# A nanobody interface with an archaeal Ssb-like OB-fold protein

## The starting design and its site

The starting design was a 118-residue nanobody (VHH) that set all three CDRs against strands and adjoining loops of its target, an Ssb-like OB-fold single-stranded DNA binding protein from unclassified Candidatus Bathyarchaeota.

Target sequence: MQKDNKILYIDDLKPGMNRVNLEAKIIEASKLKEIIARGKERRILELIIEDKTGSIKLVLWDEKSSLSFKVGDTIKIFNGFVSSYRGEWRINVGKYGDAIINSQ

Starting nanobody: QVKLEESGGGLVQAGGSLRLSCAASGRTFRINAMGWFRQTPGKERELVAAIRRIGGSTHYADSVKGRFTISRDNAKSTVYLQMNSLKPEDTAVYYCAARLVIGDYNYWGPGTQVTVSS

Computed backbone of the complex, before any changes:
């Protein structure tokens, strides 16, 4: 059965979803962090992104954390996955996903 | 961070009405949704009503549909719960709650007691 290429909004997201594609505006950014995850050093960049339905945390892992952006930019996410951490839901972009900036 | 304070609780007879208020302060522009939960001793908190910042859509528990109305005053960063046709089973501590991103509610007020006598 063929999946539709439906535009997802943040309010549609639930933990466990994969192959998430969406577009949103960056409204906040953290500094780049180095963490230990599953015994390995990883780099992450945490953003808060917003669309017309709501806001969610976006986590860009490792090489995806080198994204060049400004707060206010539109970001397009390809093949992200949604997880929950301490009750906060987040979209993750790792090895198999991508994030692209459309500056306005 | 966000701070929430409820008001408007009290004792009311069955069939009566109360209006709860929840004032938010702090980074209120970041709030994704606000809502009201209630809890009786020994039970988990249950969502009663919620309203989203963007679009203003509302949600209600089945047990309160048609009797309770959630509304928002954007200028005052305040959310209200109008409770009509109150029943003794509506007796609970009512908590205002907020979330800054989609997910679980993680900011809570101290709660306000509502008691409905027969």
């Amino acid at each position: 059965m063929q999946k539709d290429n439906k535009i997802l909004y943040i309010d549609d997201l639930k933990p466990g979803m994969n192959r998430v594609n969406l577009e949103a505006k960056i409204i906040e950014a953290s500094k780049l962090k180095e963490i230990i995850a599953r015994g390995k050093e990883r780099r992450i960049l945490e953003l808060i992104i917003e669309d017309k339905t709501g806001s969610i945390k976006l986590v860009l892992w490792d090489e995806k954390s080198s994204l060049s952006f400004k707060v206010g930019d539109t970001i397009k996410i390809f093949n992200g996955f949604v997880s929950s951490y301490r009750g906060e839901w987040r979209i993750n972009v790792g090895k198999y996903g991508d994030a692209i900036i459309n500056s306005q | 961070q966000v701070k929430l304070e409820e008001s408007g609780g009290g004792l009311v007879q069955a069939g009566g009405s109360l209006r709860l208020s929840c004032a938010a302060s702090g980074r209120t522009f970041r709030i994704n949704a606000m809502g009201w939960f209630r809890q009786t001793p020994g039970k988990e908190r249950e969502l009663v009503a919620a309203i989203r910042r963007i679009g203003g859509s509302t949600h209600y528990a089945d047990s309160v549909k048609g009797r309770f109305t959630i509304s928002r005053d954007n200028a005052k960063s305040t959310v209200y719960l109008q409770m009509n046709s109150l029943k003794p089973e509506d007796t609970a501590v009512y908590y205002c709650a907020a979330r800054l991103v989609i997910g679980d509610y993680n900011y809570w007020g101290p709660g306000t007691q509502v008691t409905v006598s027969s």

Residues were numbered sequentially along each chain, with no antibody scheme. All structures and effects described here were computed predictions, assessed at the interface, and none was measured.

CDR1 and CDR2 met acidic side chains. Binder Arg27 and Arg30 formed salt bridges with target Glu28, Arg52 with target Asp11, and Arg53 with target Glu50, while binder Ile54 rested against target Glu50 and the following loop. In CDR3, Val101 and Ile102 lay on a largely hydrophobic surface that included target Ile48, Ile56 and Trp89, and the main chain was hydrogen-bonded to target Ser55 and Gly87.

Each candidate was made from, and compared with, the best design at that point, called the parent sequence. All substitutions were in the binder.

## CDR2 and CDR1 around target Asp11 and Ser55

Arg52Tyr, in CDR2, was predicted to destabilize the complex greatly. The arginine had paired with target Asp11, whereas the tyrosine candidate could not be placed reliably on the target. A neutral aromatic ring cannot form that salt bridge, which may explain the loss.

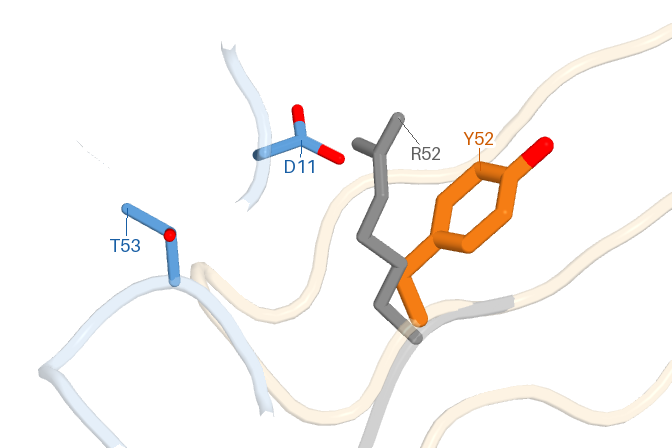
Arg52Tyr laid onto the earlier design's pose near target Asp11 and Thr53, with the old side chain gray, the new one orange and target residues blue. Each close-up shows one of several predicted models, with close polar atoms joined by dashes; the description keeps to bonds found in a majority of the models.

Arg52Lys was predicted to stabilize the complex, and this candidate became the parent sequence. Lysine kept the positive charge and the salt bridge to target Asp11. Its smaller head group may have suited the space better, but the contacts alone did not explain its advantage over arginine.

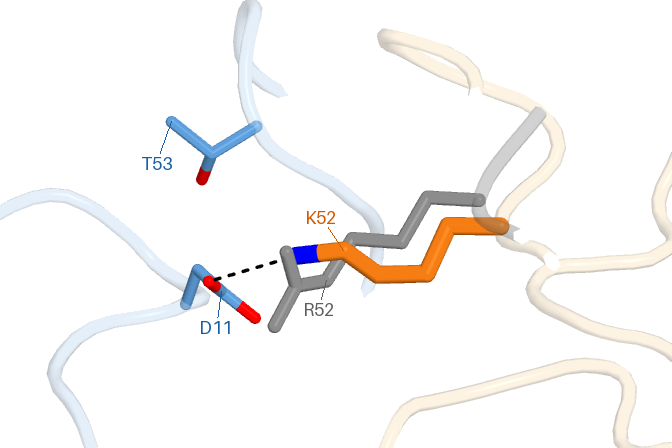
Arg52Lys beside target Asp11 and Thr53.

With Asn32Arg, in CDR1, the prediction was a large destabilization. Asparagine had only grazed target Gly54 and Ser55, and with arginine no dependable binding arrangement emerged. A long cationic side chain was perhaps hard to accommodate on a binder face already rich in positive charge.

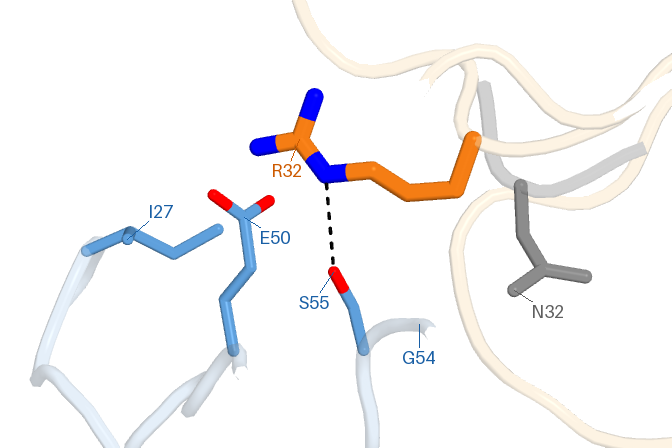
Asn32Arg with target Ile27, Glu50, Gly54 and Ser55.

## The surface from target Ser55 to Trp89

Lys52Leu and Ile102Val together were predicted to destabilize the complex severely. In the parent sequence, Lys52 paired with target Asp11, while Ile102 in CDR3 lay against target Ile10, Asp11, Ile56 and Trp89 and shared backbone hydrogen bonds with Ser55 and Trp89. The candidate's placement was uncertain. Loss of the charge was a plausible cause, though it could not be separated from the shortening at position 102.

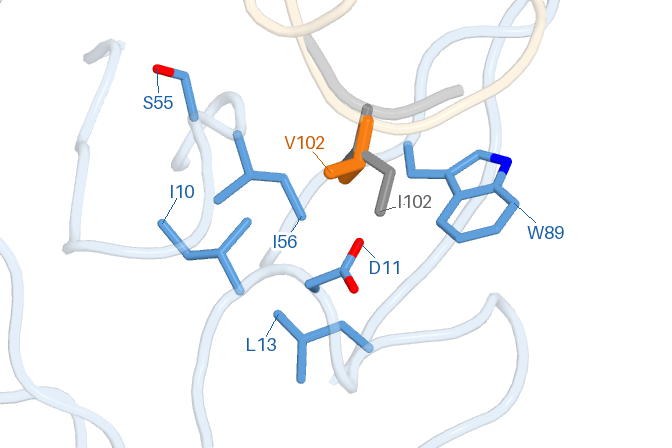
Ile102Val among target Ile10, Asp11, Leu13, Ser55, Ile56 and Trp89.

Combining Gly103Arg with Asp104Thr in CDR3 gave a much less stable predicted complex. Binder Gly103 had lightly brushed target Gly87 and Trp89, and Asp104 had rested on Gly87, bonded backbone to backbone. No trustworthy pose remained, so the new contacts were unknown, and this pair alone could not show which substitution was responsible.

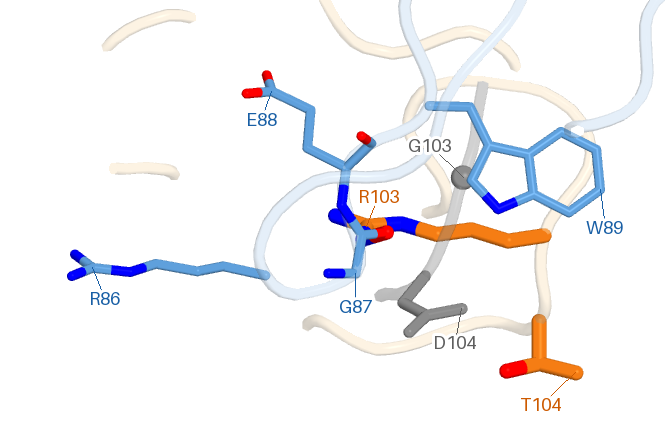
Gly103Arg and Asp104Thr near target Arg86, Gly87, Glu88 and Trp89.

Gly103Met, made alone, was predicted to destabilize the complex strongly. Although the glycine made only marginal contact with target Gly87 and Trp89, replacing it left the nanobody without a well-defined position. Glycine takes little room and permits unusual backbone angles, and either property might have let its neighbours reach the target's main chain.

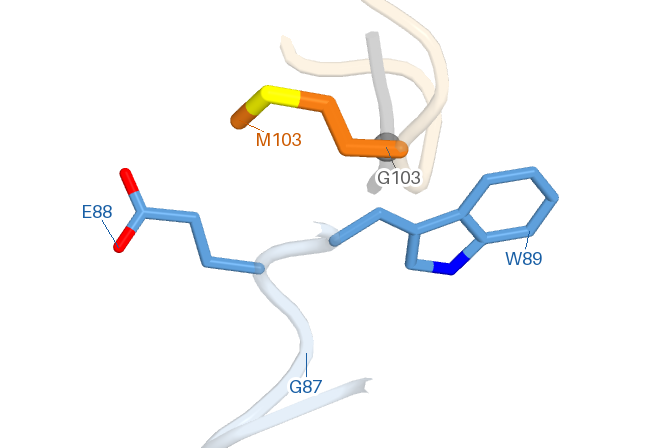
Gly103Met beside target Gly87, Glu88 and Trp89.

The CDR1 substitution Asn32Asp stabilized the predicted complex and was carried forward. Where asparagine had scarcely reached target Gly54 and Ser55, aspartate formed a hydrogen bond to the Ser55 backbone. Binder Lys52 also gained a hydrogen bond to the backbone of target Thr53. A short carboxylate is a good acceptor for a backbone amide and, unlike arginine, may have balanced the binder's nearby positive charges.

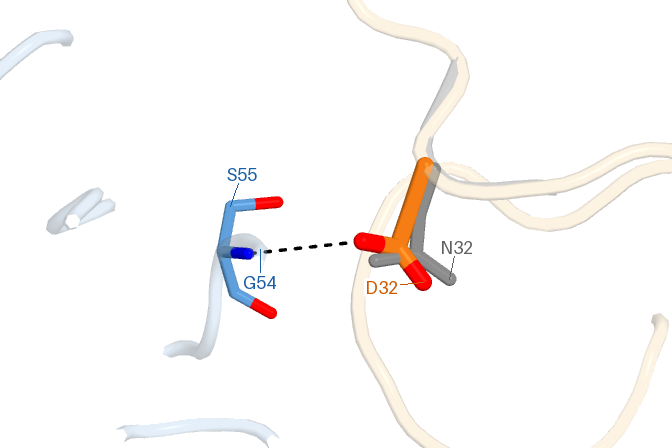
Asn32Asp next to target Gly54 and Ser55.

## Target Glu28 and Asp11

The candidate carrying Arg27Thr in CDR1 and Leu100Gln in CDR3 was predicted to destabilize the complex. Thr27 made no persistent contact in place of the salt bridge to target Glu28, and binder Arg30 lost its bridge to the same glutamate. Gln100 only skimmed target Ser55, to which the leucine's backbone had been hydrogen-bonded. Either substitution could have contributed.

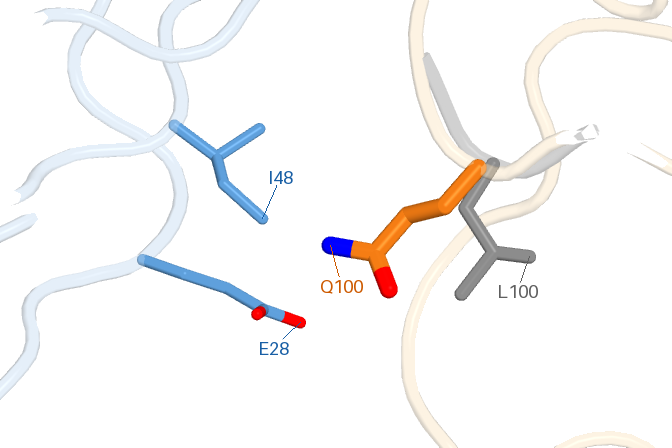
Leu100Gln with target Glu28 and Ile48.

For Lys52Ile, a large destabilization was predicted. Lysine had provided the salt bridge to target Asp11 and the hydrogen bond to the Thr53 backbone, but isoleucine kept only a faint contact with Thr53. A branched hydrocarbon can supply neither polar interaction, which probably accounted for the result.

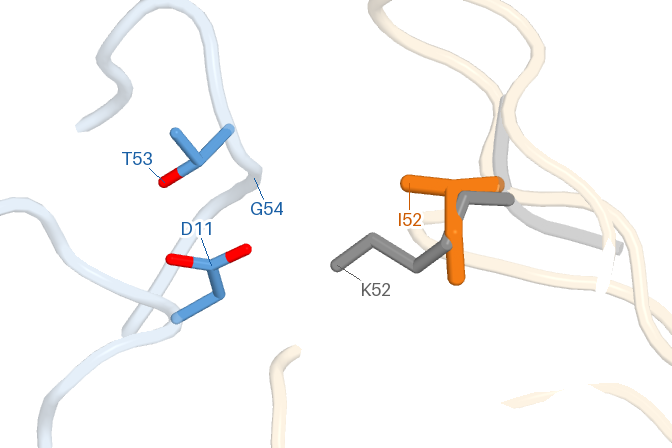
Lys52Ile near target Asp11, Thr53 and Gly54.

Lys52Asn was also predicted to destabilize the complex, though less severely. Asparagine lost the links to target Asp11 and Thr53 and made no lasting contact of its own. Polarity alone thus seemed insufficient, and the substitutions at this position pointed to a need for both reach and positive charge.

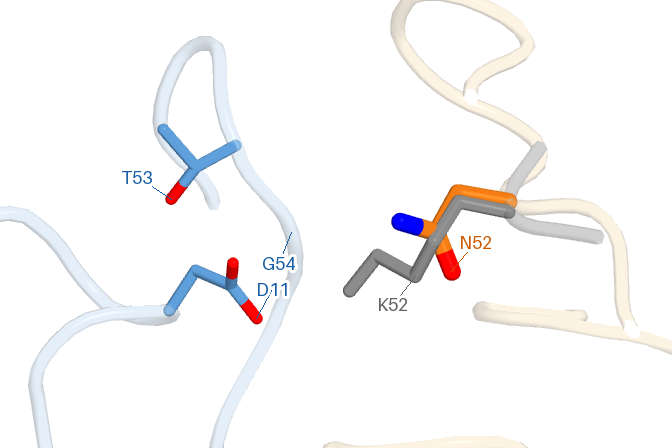
Lys52Asn near target Asp11, Thr53 and Gly54.

## The target's Gly87 loop and Glu50 strand

Asp104Thr on its own made the predicted complex less stable. Threonine still rested on target Gly87, preserved the main-chain hydrogen bond and added another to the Gly87 backbone. The contacts therefore did not explain the decline, although the aspartate's charge or its influence on loop shape may have mattered.

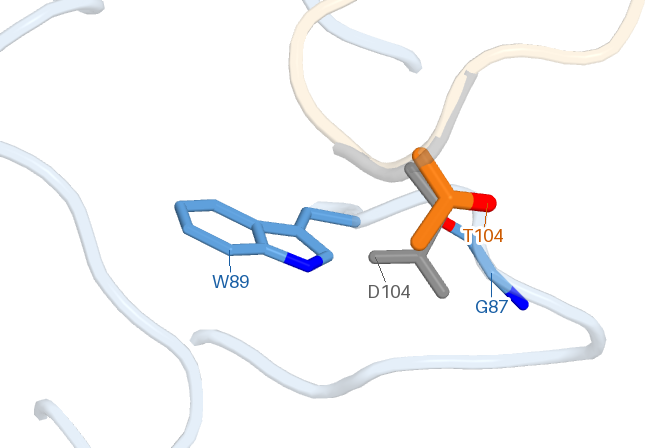
Asp104Thr beside target Gly87 and Trp89.

Gly103Gln with Asp104Gly was predicted to be strongly destabilizing. In the parent sequence, these positions had lain by target Gly87 and Trp89, with Asp104 bonded to the Gly87 backbone, but the candidate had no reliable binding geometry. Shifting the glycine along by one residue apparently did not preserve the loop's fit, although the individual effects were not resolved.

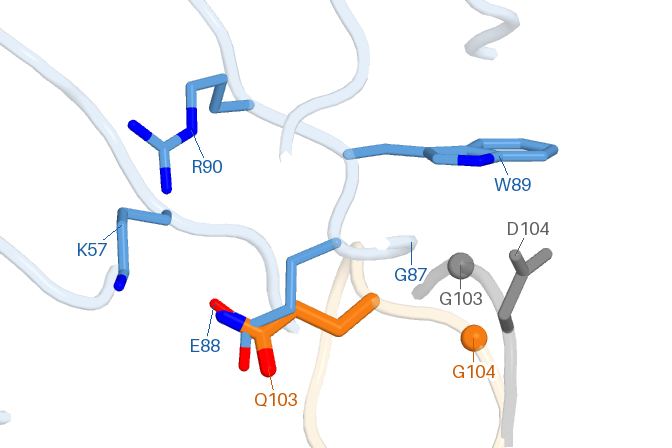
Gly103Gln and Asp104Gly laid onto the earlier design's pose, with target Lys57, Gly87, Glu88, Trp89 and Arg90.

Ile54Lys in CDR2 and Ile102Ala in CDR3 were jointly predicted to stabilize the complex, and both entered the parent sequence. Binder Lys54 kept the isoleucine's contacts with target Glu50, Lys52, Thr53 and Gly54 and added a salt bridge to Glu50, as suits a hydrocarbon stem with a charged tip. Ala102 gave up contact with target Ile10 and Asp11, yet still touched Ile56 and Trp89 and retained the backbone hydrogen bonds to Ser55 and Trp89. The gain could have come from the new charge pair, an easier fit at position 102, or both.

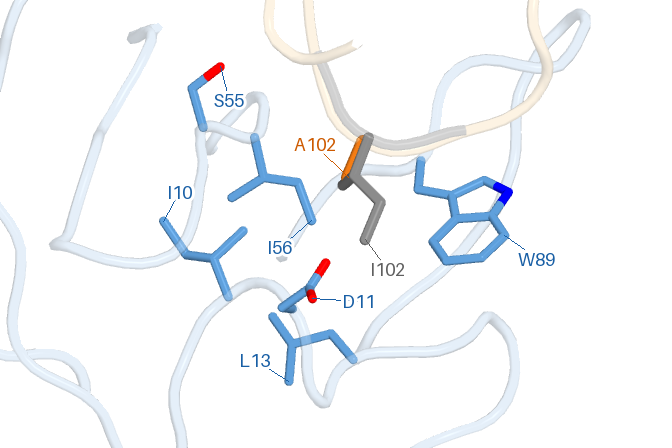
Ile102Ala among target Ile10, Asp11, Leu13, Ser55, Ile56 and Trp89.

Gly103Ser brought a large predicted destabilization. The glycine had again lain just within reach of target Gly87 and Trp89, and the serine candidate could not be positioned with confidence. That so small a side chain fared poorly, as methionine had, suggested a requirement for glycine itself.

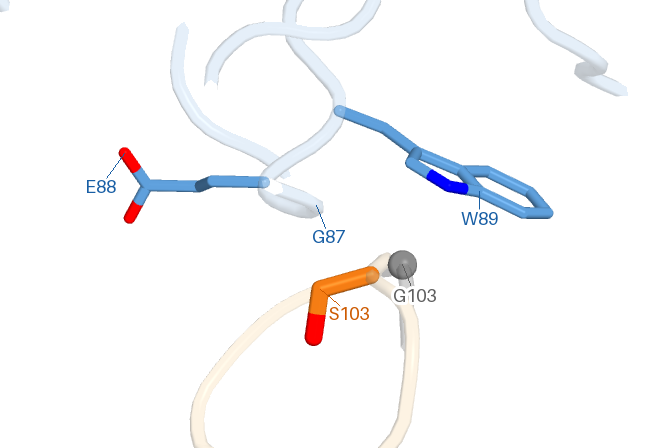
Gly103Ser beside target Gly87, Glu88 and Trp89.

## Charged positions across the CDRs

Arg27Asn was predicted to destabilize the complex. The salt bridge to target Glu28 disappeared, and the shorter, neutral asparagine found no consistent partner. As with threonine earlier, the nanobody still had a defined pose, suggesting that this arginine supported the interface without being essential to its placement.

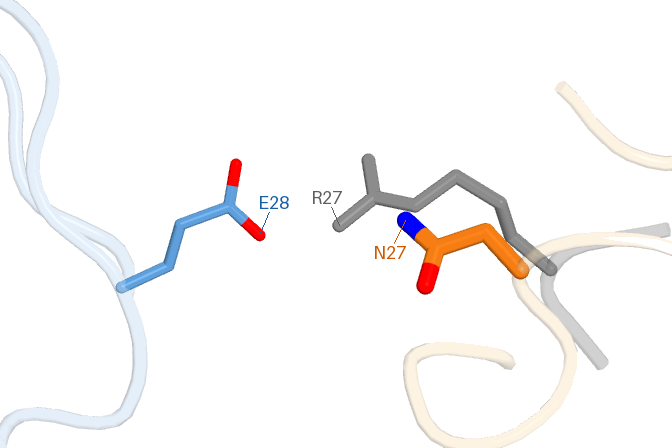
Arg27Asn and target Glu28.

Pairing Arg99Leu with Asp104Glu in CDR3 sharply destabilized the modelled complex. Binder Arg99 had made no sustained contact with the target, Asp104 had held the backbone of target Gly87, and the candidate's pose was unresolved. Arg99 may have supported the loop from within, or the longer glutamate may have fitted poorly, but neither substitution was tested alone.

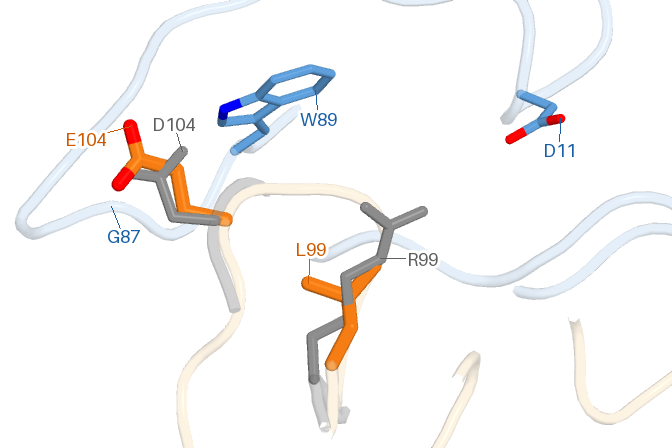
Arg99Leu and Asp104Glu laid onto the earlier design's pose, with target Asp11, Gly87 and Trp89.

Lys54Asp with Val101Ile was predicted to destabilize the complex greatly. Binder Asp54 lost the salt bridge to target Glu50 and the surrounding packing, keeping only a glancing contact with target Lys52. Ile101 still met target Ile48, Ser55 and Glu88 but exchanged Ile56 for Lys57, and binder Arg30 no longer lay against target Ile48. Repulsion between the new aspartate and target Glu50 was a likely factor, though added bulk at position 101 may have contributed.

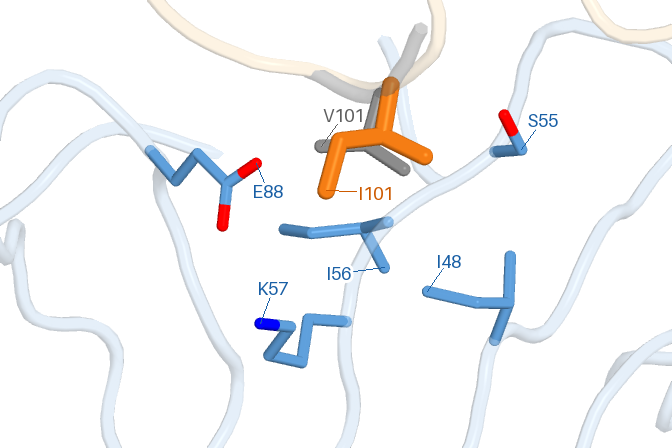
Val101Ile among target Ile48, Ser55, Ile56, Lys57 and Glu88.

## The whole interface

The best design carried Asn32Asp, Arg52Lys, Ile54Lys and Ile102Ala. It was predicted to form a much more stable complex than the starting nanobody, and its interface was modelled with confidence.

Final nanobody: QVKLEESGGGLVQAGGSLRLSCAASGRTFRIDAMGWFRQTPGKERELVAAIKRKGGSTHYADSVKGRFTISRDNAKSTVYLQMNSLKPEDTAVYYCAARLVAGDYNYWGPGTQVTVSS

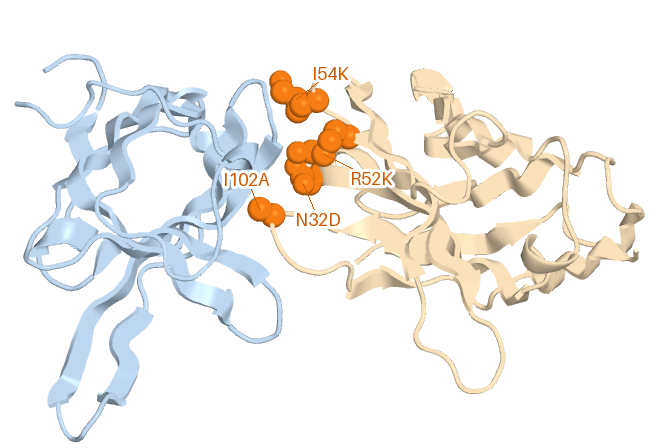
The whole final complex, with the target pale blue, the binder pale orange and the side chains that differ from the start as orange spheres.

The predictions favored long, positively charged binder side chains opposite the target's acids: Arg27 and Arg30 at Glu28, Lys52 at Asp11, and Arg53 and Lys54 at Glu50. At binder position 52, lysine was preferred to arginine, and every candidate with a neutral residue fared worse. Position 32 favored a short acceptor, aspartate, directed at the backbone of target Ser55.

In CDR3, the predictions favored keeping the main-chain hydrogen bonds from binder positions 100, 102 and 104 to target Ser55, Trp89 and Gly87. The preferred loop had Leu100, compact hydrophobic residues at 101 and 102, glycine at 103 and aspartate at 104, although Ala102 was introduced only together with Lys54. The changes to avoid were removing the positive charge at 27 or 52, placing arginine at 32, adding a side chain at 103, replacing Asp104 and, on the evidence of a paired substitution only, putting an acid at 54.